User: The target is a lipoyl-binding domain-containing protein from a Bacillota bacterium.

Target sequence: MKIKPRFVELKVPLLTGDETLMTVGEWLVTVGDPVEIDQDLVELIFDDETFRLPSPLDGVLVAIETETGLMVEPGQVLAILEMY

Starting nanobody, numbered sequentially along the chain: QVQLQESGGGLVQAGGSLRLSCAASGSISSIRIMGWYRQAPGKEREFVAGIFGKTVTEYADSVKGRFTISRDNAKNTVYLQMNSLKPEDTAVYYCAVNTEDLLVIGIDDPEDYDYWGQGTQVTVSS

In silico complex, binder last:
Amino acid sequence: MKIKPRFVELKVPLLTGDETLMTVGEWLVTVGDPVEIDQDLVELIFDDETFRLPSPLDGVLVAIETETGLMVEPGQVLAILEMY
Amino acid sequence: QVQLQESGGGLVQAGGSLRLSCAASGSISSIRIMGWYRQAPGKEREFVAGIFGKTVTEYADSVKGRFTISRDNAKNTVYLQMNSLKPEDTAVYYCAVNTEDLLVIGIDDPEDYDYWGQGTQVTVSS
């Protein structure tokens, strides 16, 4: 077992302006799913607009840290991804 | 600055159990990883277990199936349940945490932990 897993946090992005809060919408993937760079993983709701947050890497979704319906702010951790 | 205080160490016979606790206090904005290392006399410090976020865990091969790590985020406290203890588990056990925003995280990487406790002695007699 020479290969050690490495992880990256999926975080709420800083959008333009001084937005402080968004709401987590639908998760488009399930824990255990493989993910690809640029694949949409979760919806974020701001001012009645919905946008989709893409994966920054190829890997696996290993944990959802923030569930649908919760309010979040930029920099808050949404999920943990394991890198390939 | 973060202060870590381990507790729960002691002397136990082989086959017994102990539960270690480590409470973090001080200026804490976020703790991403909490972990346990150990060091036996004359040996290098080694990784025992770590927990990243709520559920992502890693264990050293030598303790898998016997030790369980958990955390209580409301109390900034990490626990290590140690069952089926062996004399080889005798060591000083150190709590460690990561509070910095790292781009890439390795749960078993000691360089990813920025605060360390003073340690608690665990002695397992045969």

All structures and binding effects here are computed, not measured.

What do K54E in the nanobody's CDR2 and D108T in its CDR3 do?

Model: Predicted affinity falls. K54 packs against target E65 and hydrogen-bonds with it, whereas E54 only grazes it, perhaps because the two acids repel. T108 gains packing on target P5 and binder D109 forms a salt bridge with target K4, but the pair of substitutions is still dropped.

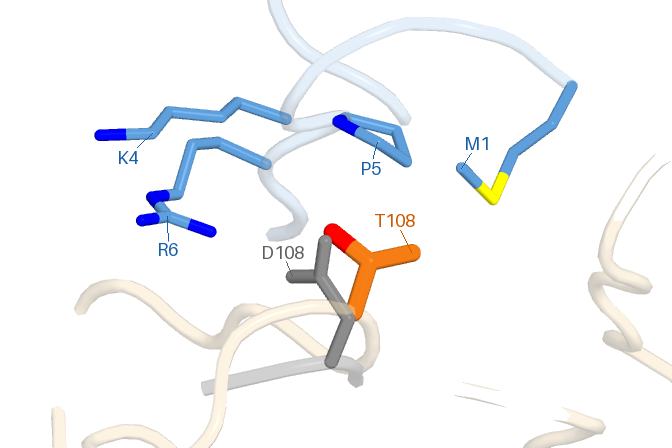
D108T near target K4, P5 and R6, with the old side chain gray, the new one orange and target residues blue. In every panel, a dashed line is a polar contact in that particular model; only those that persist from model to model count as bonds in the text.

User: What about E58I in CDR2, with D101K and I105Y in CDR3?

Model: This mutant is computed to be very unfavorable, and it cannot be placed reliably on the target. Originally, E58 rests on target P5, D101 forms a salt bridge with target K11, and I105 makes a backbone hydrogen bond with target F7. A lysine at 101 could repel K11, though any of the substitutions may contribute.

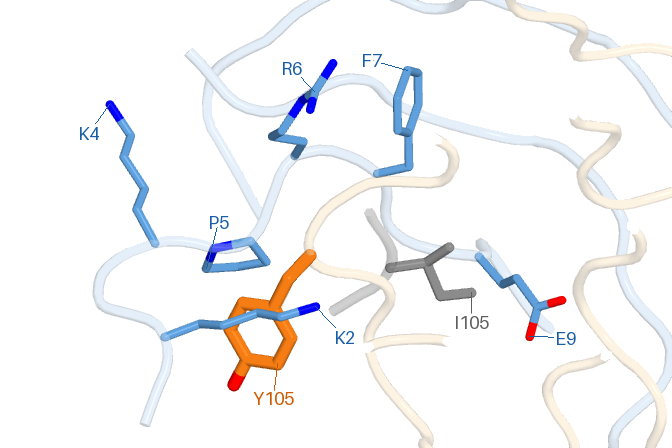
I105Y with target residues including R6, F7 and E9.

User: And D101W with D109E, both in CDR3?

Model: They are predicted to be very harmful, again leaving the binding position uncertain. D109 only brushes target R6 and keeps its charge as glutamate. The likelier cause is the tryptophan, which cannot replace D101's salt bridge to target K11.

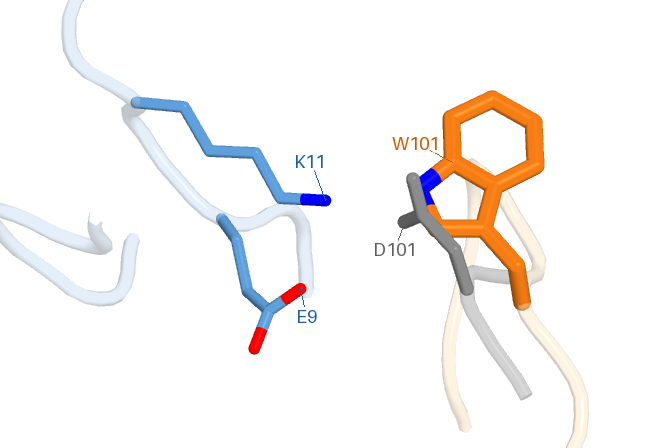
D101W beside target E9 and K11.

User: How does D101S fare alongside L103N?

Model: Predicted affinity falls sharply. S101 has no lasting contact with the target, so the bridge to K11 is gone, and binder I105 stops packing on target E9. N103 skims target F7 and V8 just as leucine does. This suggests that the acid at 101 is valuable, despite lying near the target's acidic E9.

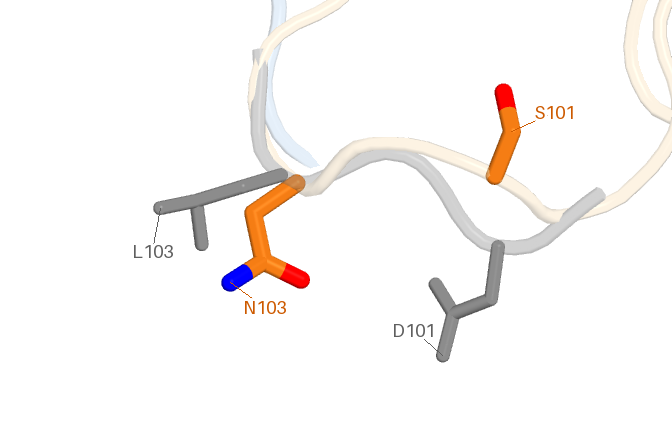
D101S and L103N, with the old binder laid onto the new pose and no target residue close enough to draw.

User: What happens with V56H, G106Y and D109E?

Model: The combination is computed to be strongly unfavorable. V56 sits on target F7 and I80, while the more polar histidine keeps F7 but trades I80 for V62. Y106 adds packing on target K4 and R6, and E109 forms a salt bridge with K4. A poor fit of histidine in the hydrophobic patch may outweigh these gains.

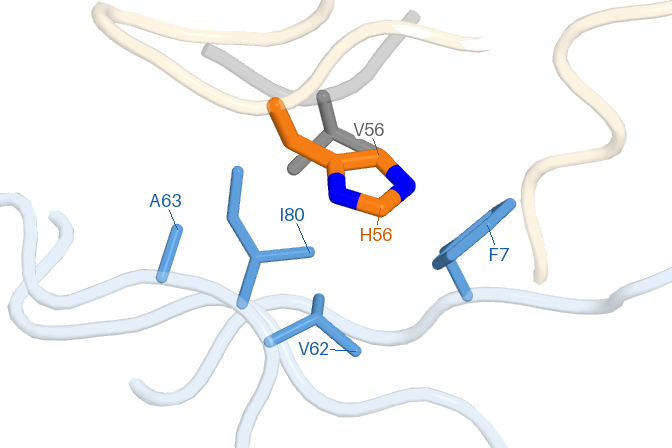
V56H among target F7, V62, A63 and I80.

User: What about V56I, E58L and I105M?

Model: Together they are predicted to be very harmful. I56 keeps target F7 and I80 and also reaches V62 and A63, and M105 preserves the contacts of isoleucine. The visible loss is at 58, where leucine no longer rests on target P5, though that alone may not explain so large a drop.

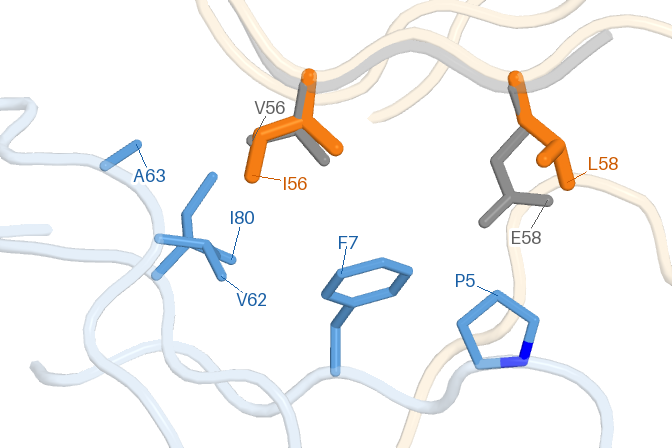
V56I and E58L near target P5, F7, V62, A63 and I80.

User: How about R32A in CDR1, with F52Y and D108E?

Model: Predicted affinity falls steeply, and no dependable model of the complex emerges. In the starting design, binder R32 and F52 both lean on target E9, with R32 forming a salt bridge and F52 also covering F7 and I80. Alanine cannot pair with E9, a plausible cost that is not separable from the other substitutions.

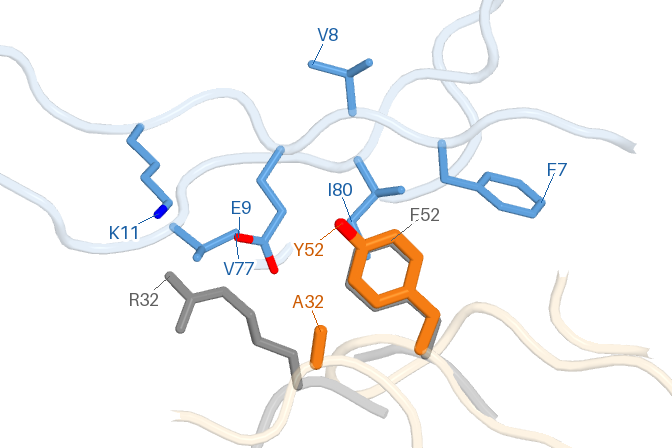
F52Y and R32A with target F7, E9, K11 and I80.

User: And K54Y, G106W and D108W?

Model: These are computed to be highly unfavorable, with the nanobody's placement left unresolved. Tyrosine replaces the lysine that engages target E65. The tryptophans replace residues that only skirt the target's K4 to R6 stretch, and so much added bulk may crowd CDR3.

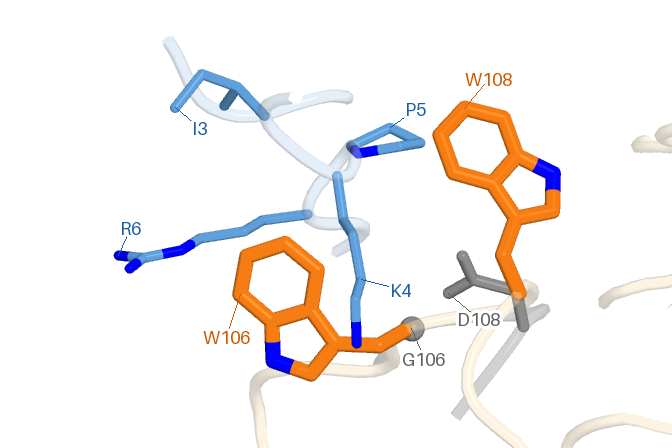
D108W and G106W near target I3, K4, P5 and R6.

User: What do L103G and G106I do in CDR3?

Model: The pair is predicted to be helpful, and this mutant becomes the best design so far. Where G106 makes only glancing contact, I106 packs on target K4 and R6, whose long side chains offer nonpolar surface below their charged tips. Position 103 stays marginal, though glycine may let the loop adjust. Binder V56 also gains target V62, while I105 loses its packing on target E9. Either substitution could be responsible.

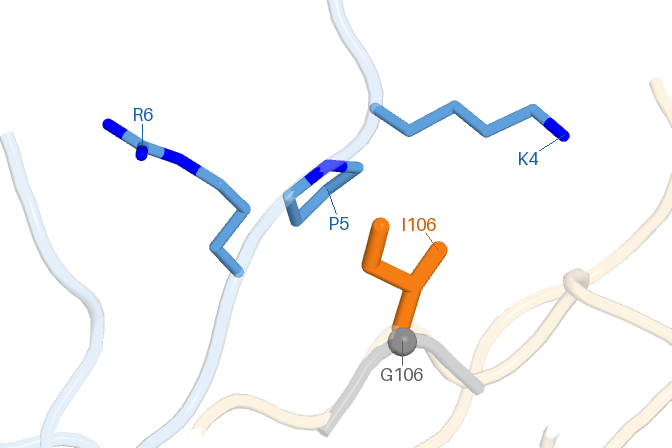
G106I beside target K4, P5 and R6.

User: On that background, what about I28T and I33V in CDR1, with D112L in CDR3?

Model: Predicted affinity rises, so all three are carried into the best design so far. None of these positions holds a steady contact with the target, before or after. Binder I105 now packs on target F7, and V56 lets go of target V62. The effect may come through loop shape, but the contacts do not explain it.

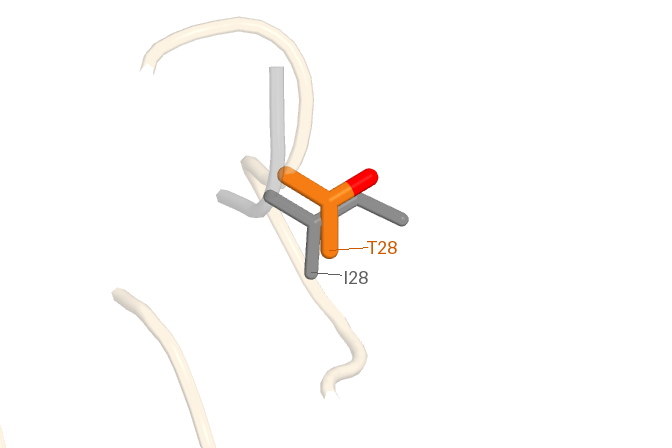
I28T, with no target residue close enough to draw.

User: What if F52L is combined with the reversions G103L and I106G?

Model: That is computed to be unfavorable. L52 keeps target F7 and I80 but loses E9, and binder R32 stops packing on E9 too. G106 gives up the packing on target K4 and R6, although binder D108 gains a salt bridge with R6. The smaller side chains at 52 and 106 probably cover the target less well.

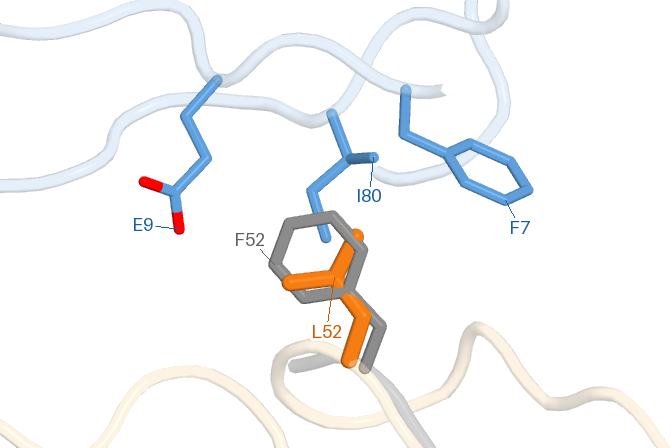
F52L with target F7, E9 and I80.

User: How do F52Y and E58F fare in CDR2?

Model: Predicted affinity falls a long way. Y52 retains phenylalanine's contacts and adds a hydrogen bond to target E9, and F58 still rests on target P5. However, binder K54 loses its packing on target E65, and V56 loses target I80. The larger side chains may shift CDR2 enough to loosen its neighboring contacts.

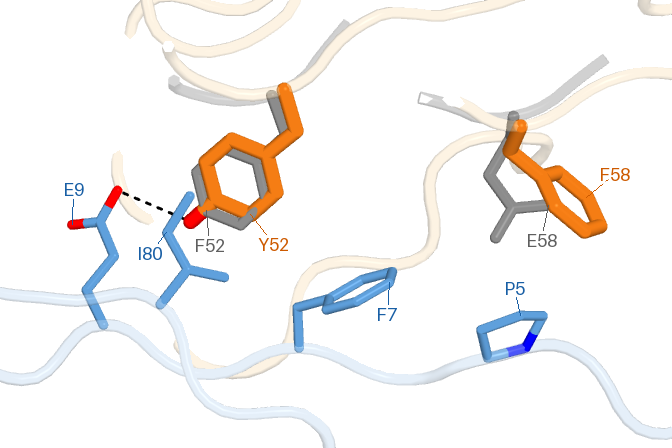
F52Y and E58F near target P5, F7, E9 and I80.

User: And K54D with I106W?

Model: This mutant is predicted to be very harmful. D54 loses lysine's hydrogen bonds and packing with target E65 and puts a negative charge beside it. W106 packs on target K4 and R6 as isoleucine does. Together with the K54E mutant, this points to an acid at 54 as a liability, though tryptophan may contribute.

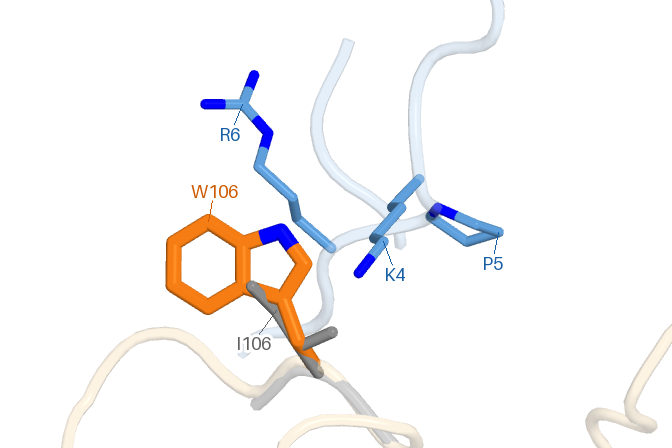
I106W beside target K4, P5 and R6.

User: What about R32L and I105P?

Model: They are computed to be strongly unfavorable, and the complex cannot be modelled with confidence. Leucine lacks the charge for R32's salt bridge to target E9. Proline has no backbone NH and restricts the loop's shape, so it could disrupt I105's backbone pairing with target F7.

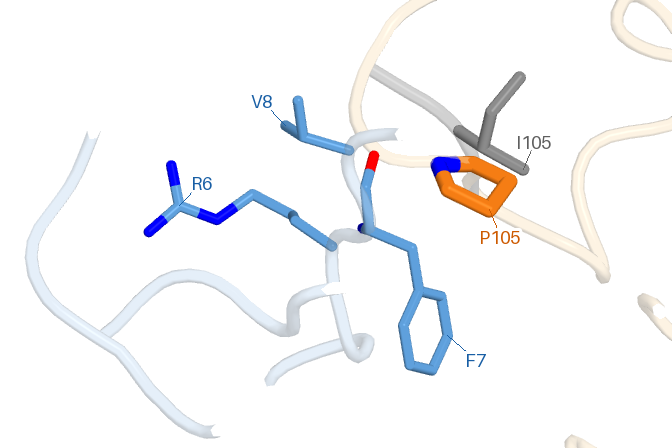
I105P near target R6, F7 and V8, with the mutant laid onto the earlier design's pose.

User: How does V56I do with I105L?

Model: Predicted affinity falls. I56 again extends to target V62 and A63 while keeping F7 and I80. L105 keeps the backbone hydrogen bond to F7 but no longer packs on it, and a salt bridge between binder framework residue D61 and target K2 disappears. Isoleucine's branching may suit 105 better, or the extra bulk at 56 may be the problem.

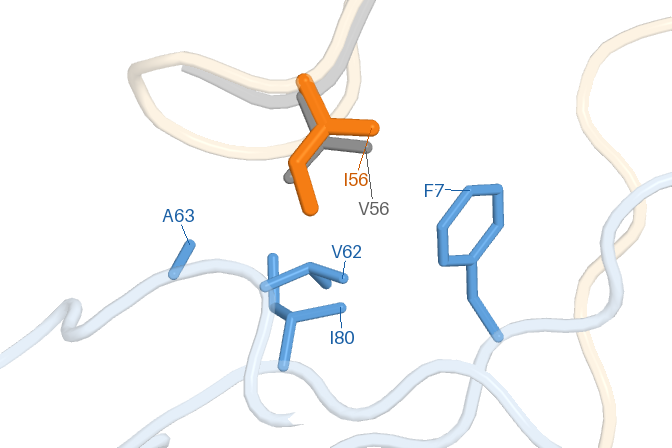
V56I among target F7, V62, A63 and I80.

User: What happens with V104G, I105L and I106G?

Model: The set is predicted to be very harmful, and no trustworthy binding arrangement is found. In the best design so far, V104 packs on target R6 and M83, I105 on F7, and I106 on K4 and R6. The glycines remove side chains from this hydrophobic run and probably make CDR3 floppier.

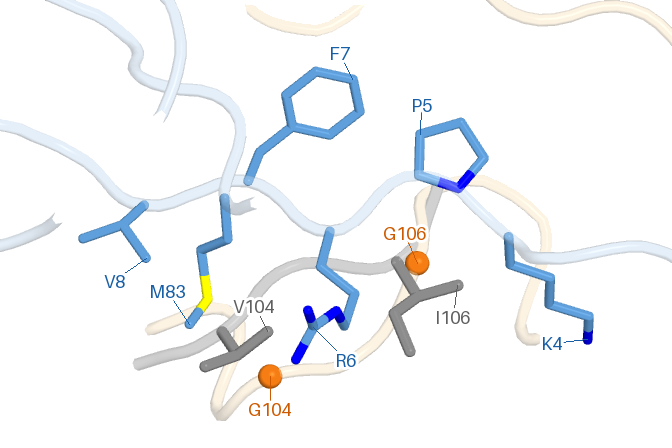
V104G and I106G near target K4, R6, F7 and M83, with the mutant laid onto the earlier design's pose.

User: And F52D with D108G?

Model: This pair is computed to be unfavorable. D52 still touches target E9 and I80, but loses F7 and brings a like charge close to E9. G108 gives up the packing and salt bridge that D108 makes with target K4 in the best design so far. The binder's D61 bridge to target K2 also goes, so the cost probably has several sources.

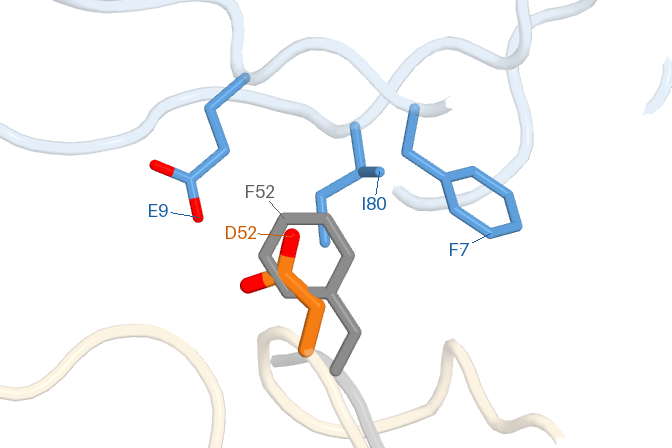
F52D with target F7, E9 and I80.

User: Which design is best overall, and what does this target want from a binder?

Model: The best carries I28T, I33V, L103G, G106I and D112L. Its predicted affinity is far higher than the starting design's, and its interface is modelled with confidence.

Final sequence: QVQLQESGGGLVQAGGSLRLSCAASGSTSSIRVMGWYRQAPGKEREFVAGIFGKTVTEYADSVKGRFTISRDNAKNTVYLQMNSLKPEDTAVYYCAVNTEDLGVIIIDDPELYDYWGQGTQVTVSS

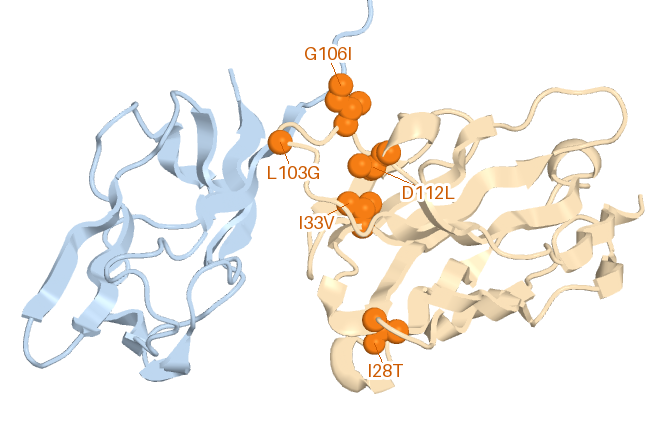
The final complex, with the target pale blue, the binder pale orange and side chains that differ from the start shown as orange spheres.

The predictions favor hydrophobic cover of the target's F7 strand and nearby I80, using the binder's aromatic F52, compact V56 and I107. In CDR3, they favor the branched run of V104, I105 and I106, which packs along target K4, R6, F7 and M83 while I105 pairs with F7 through the backbone. Position 103 needs no side chain when I106 is present.

Around that core, they favor complementary charges: binder R32 for target E9, D101 for K11, K54 near E65, D108 for K4 and D61 for K2. Binder E58 is best kept against target P5.

They disfavor acids at binder positions 52 and 54, losing the charge at 32 or 101, proline at 105, glycines in the hydrophobic run, and larger residues at 52, 56 or 106, even when these add contacts. Every mutant combines substitutions, so each preference for a single position remains an inference.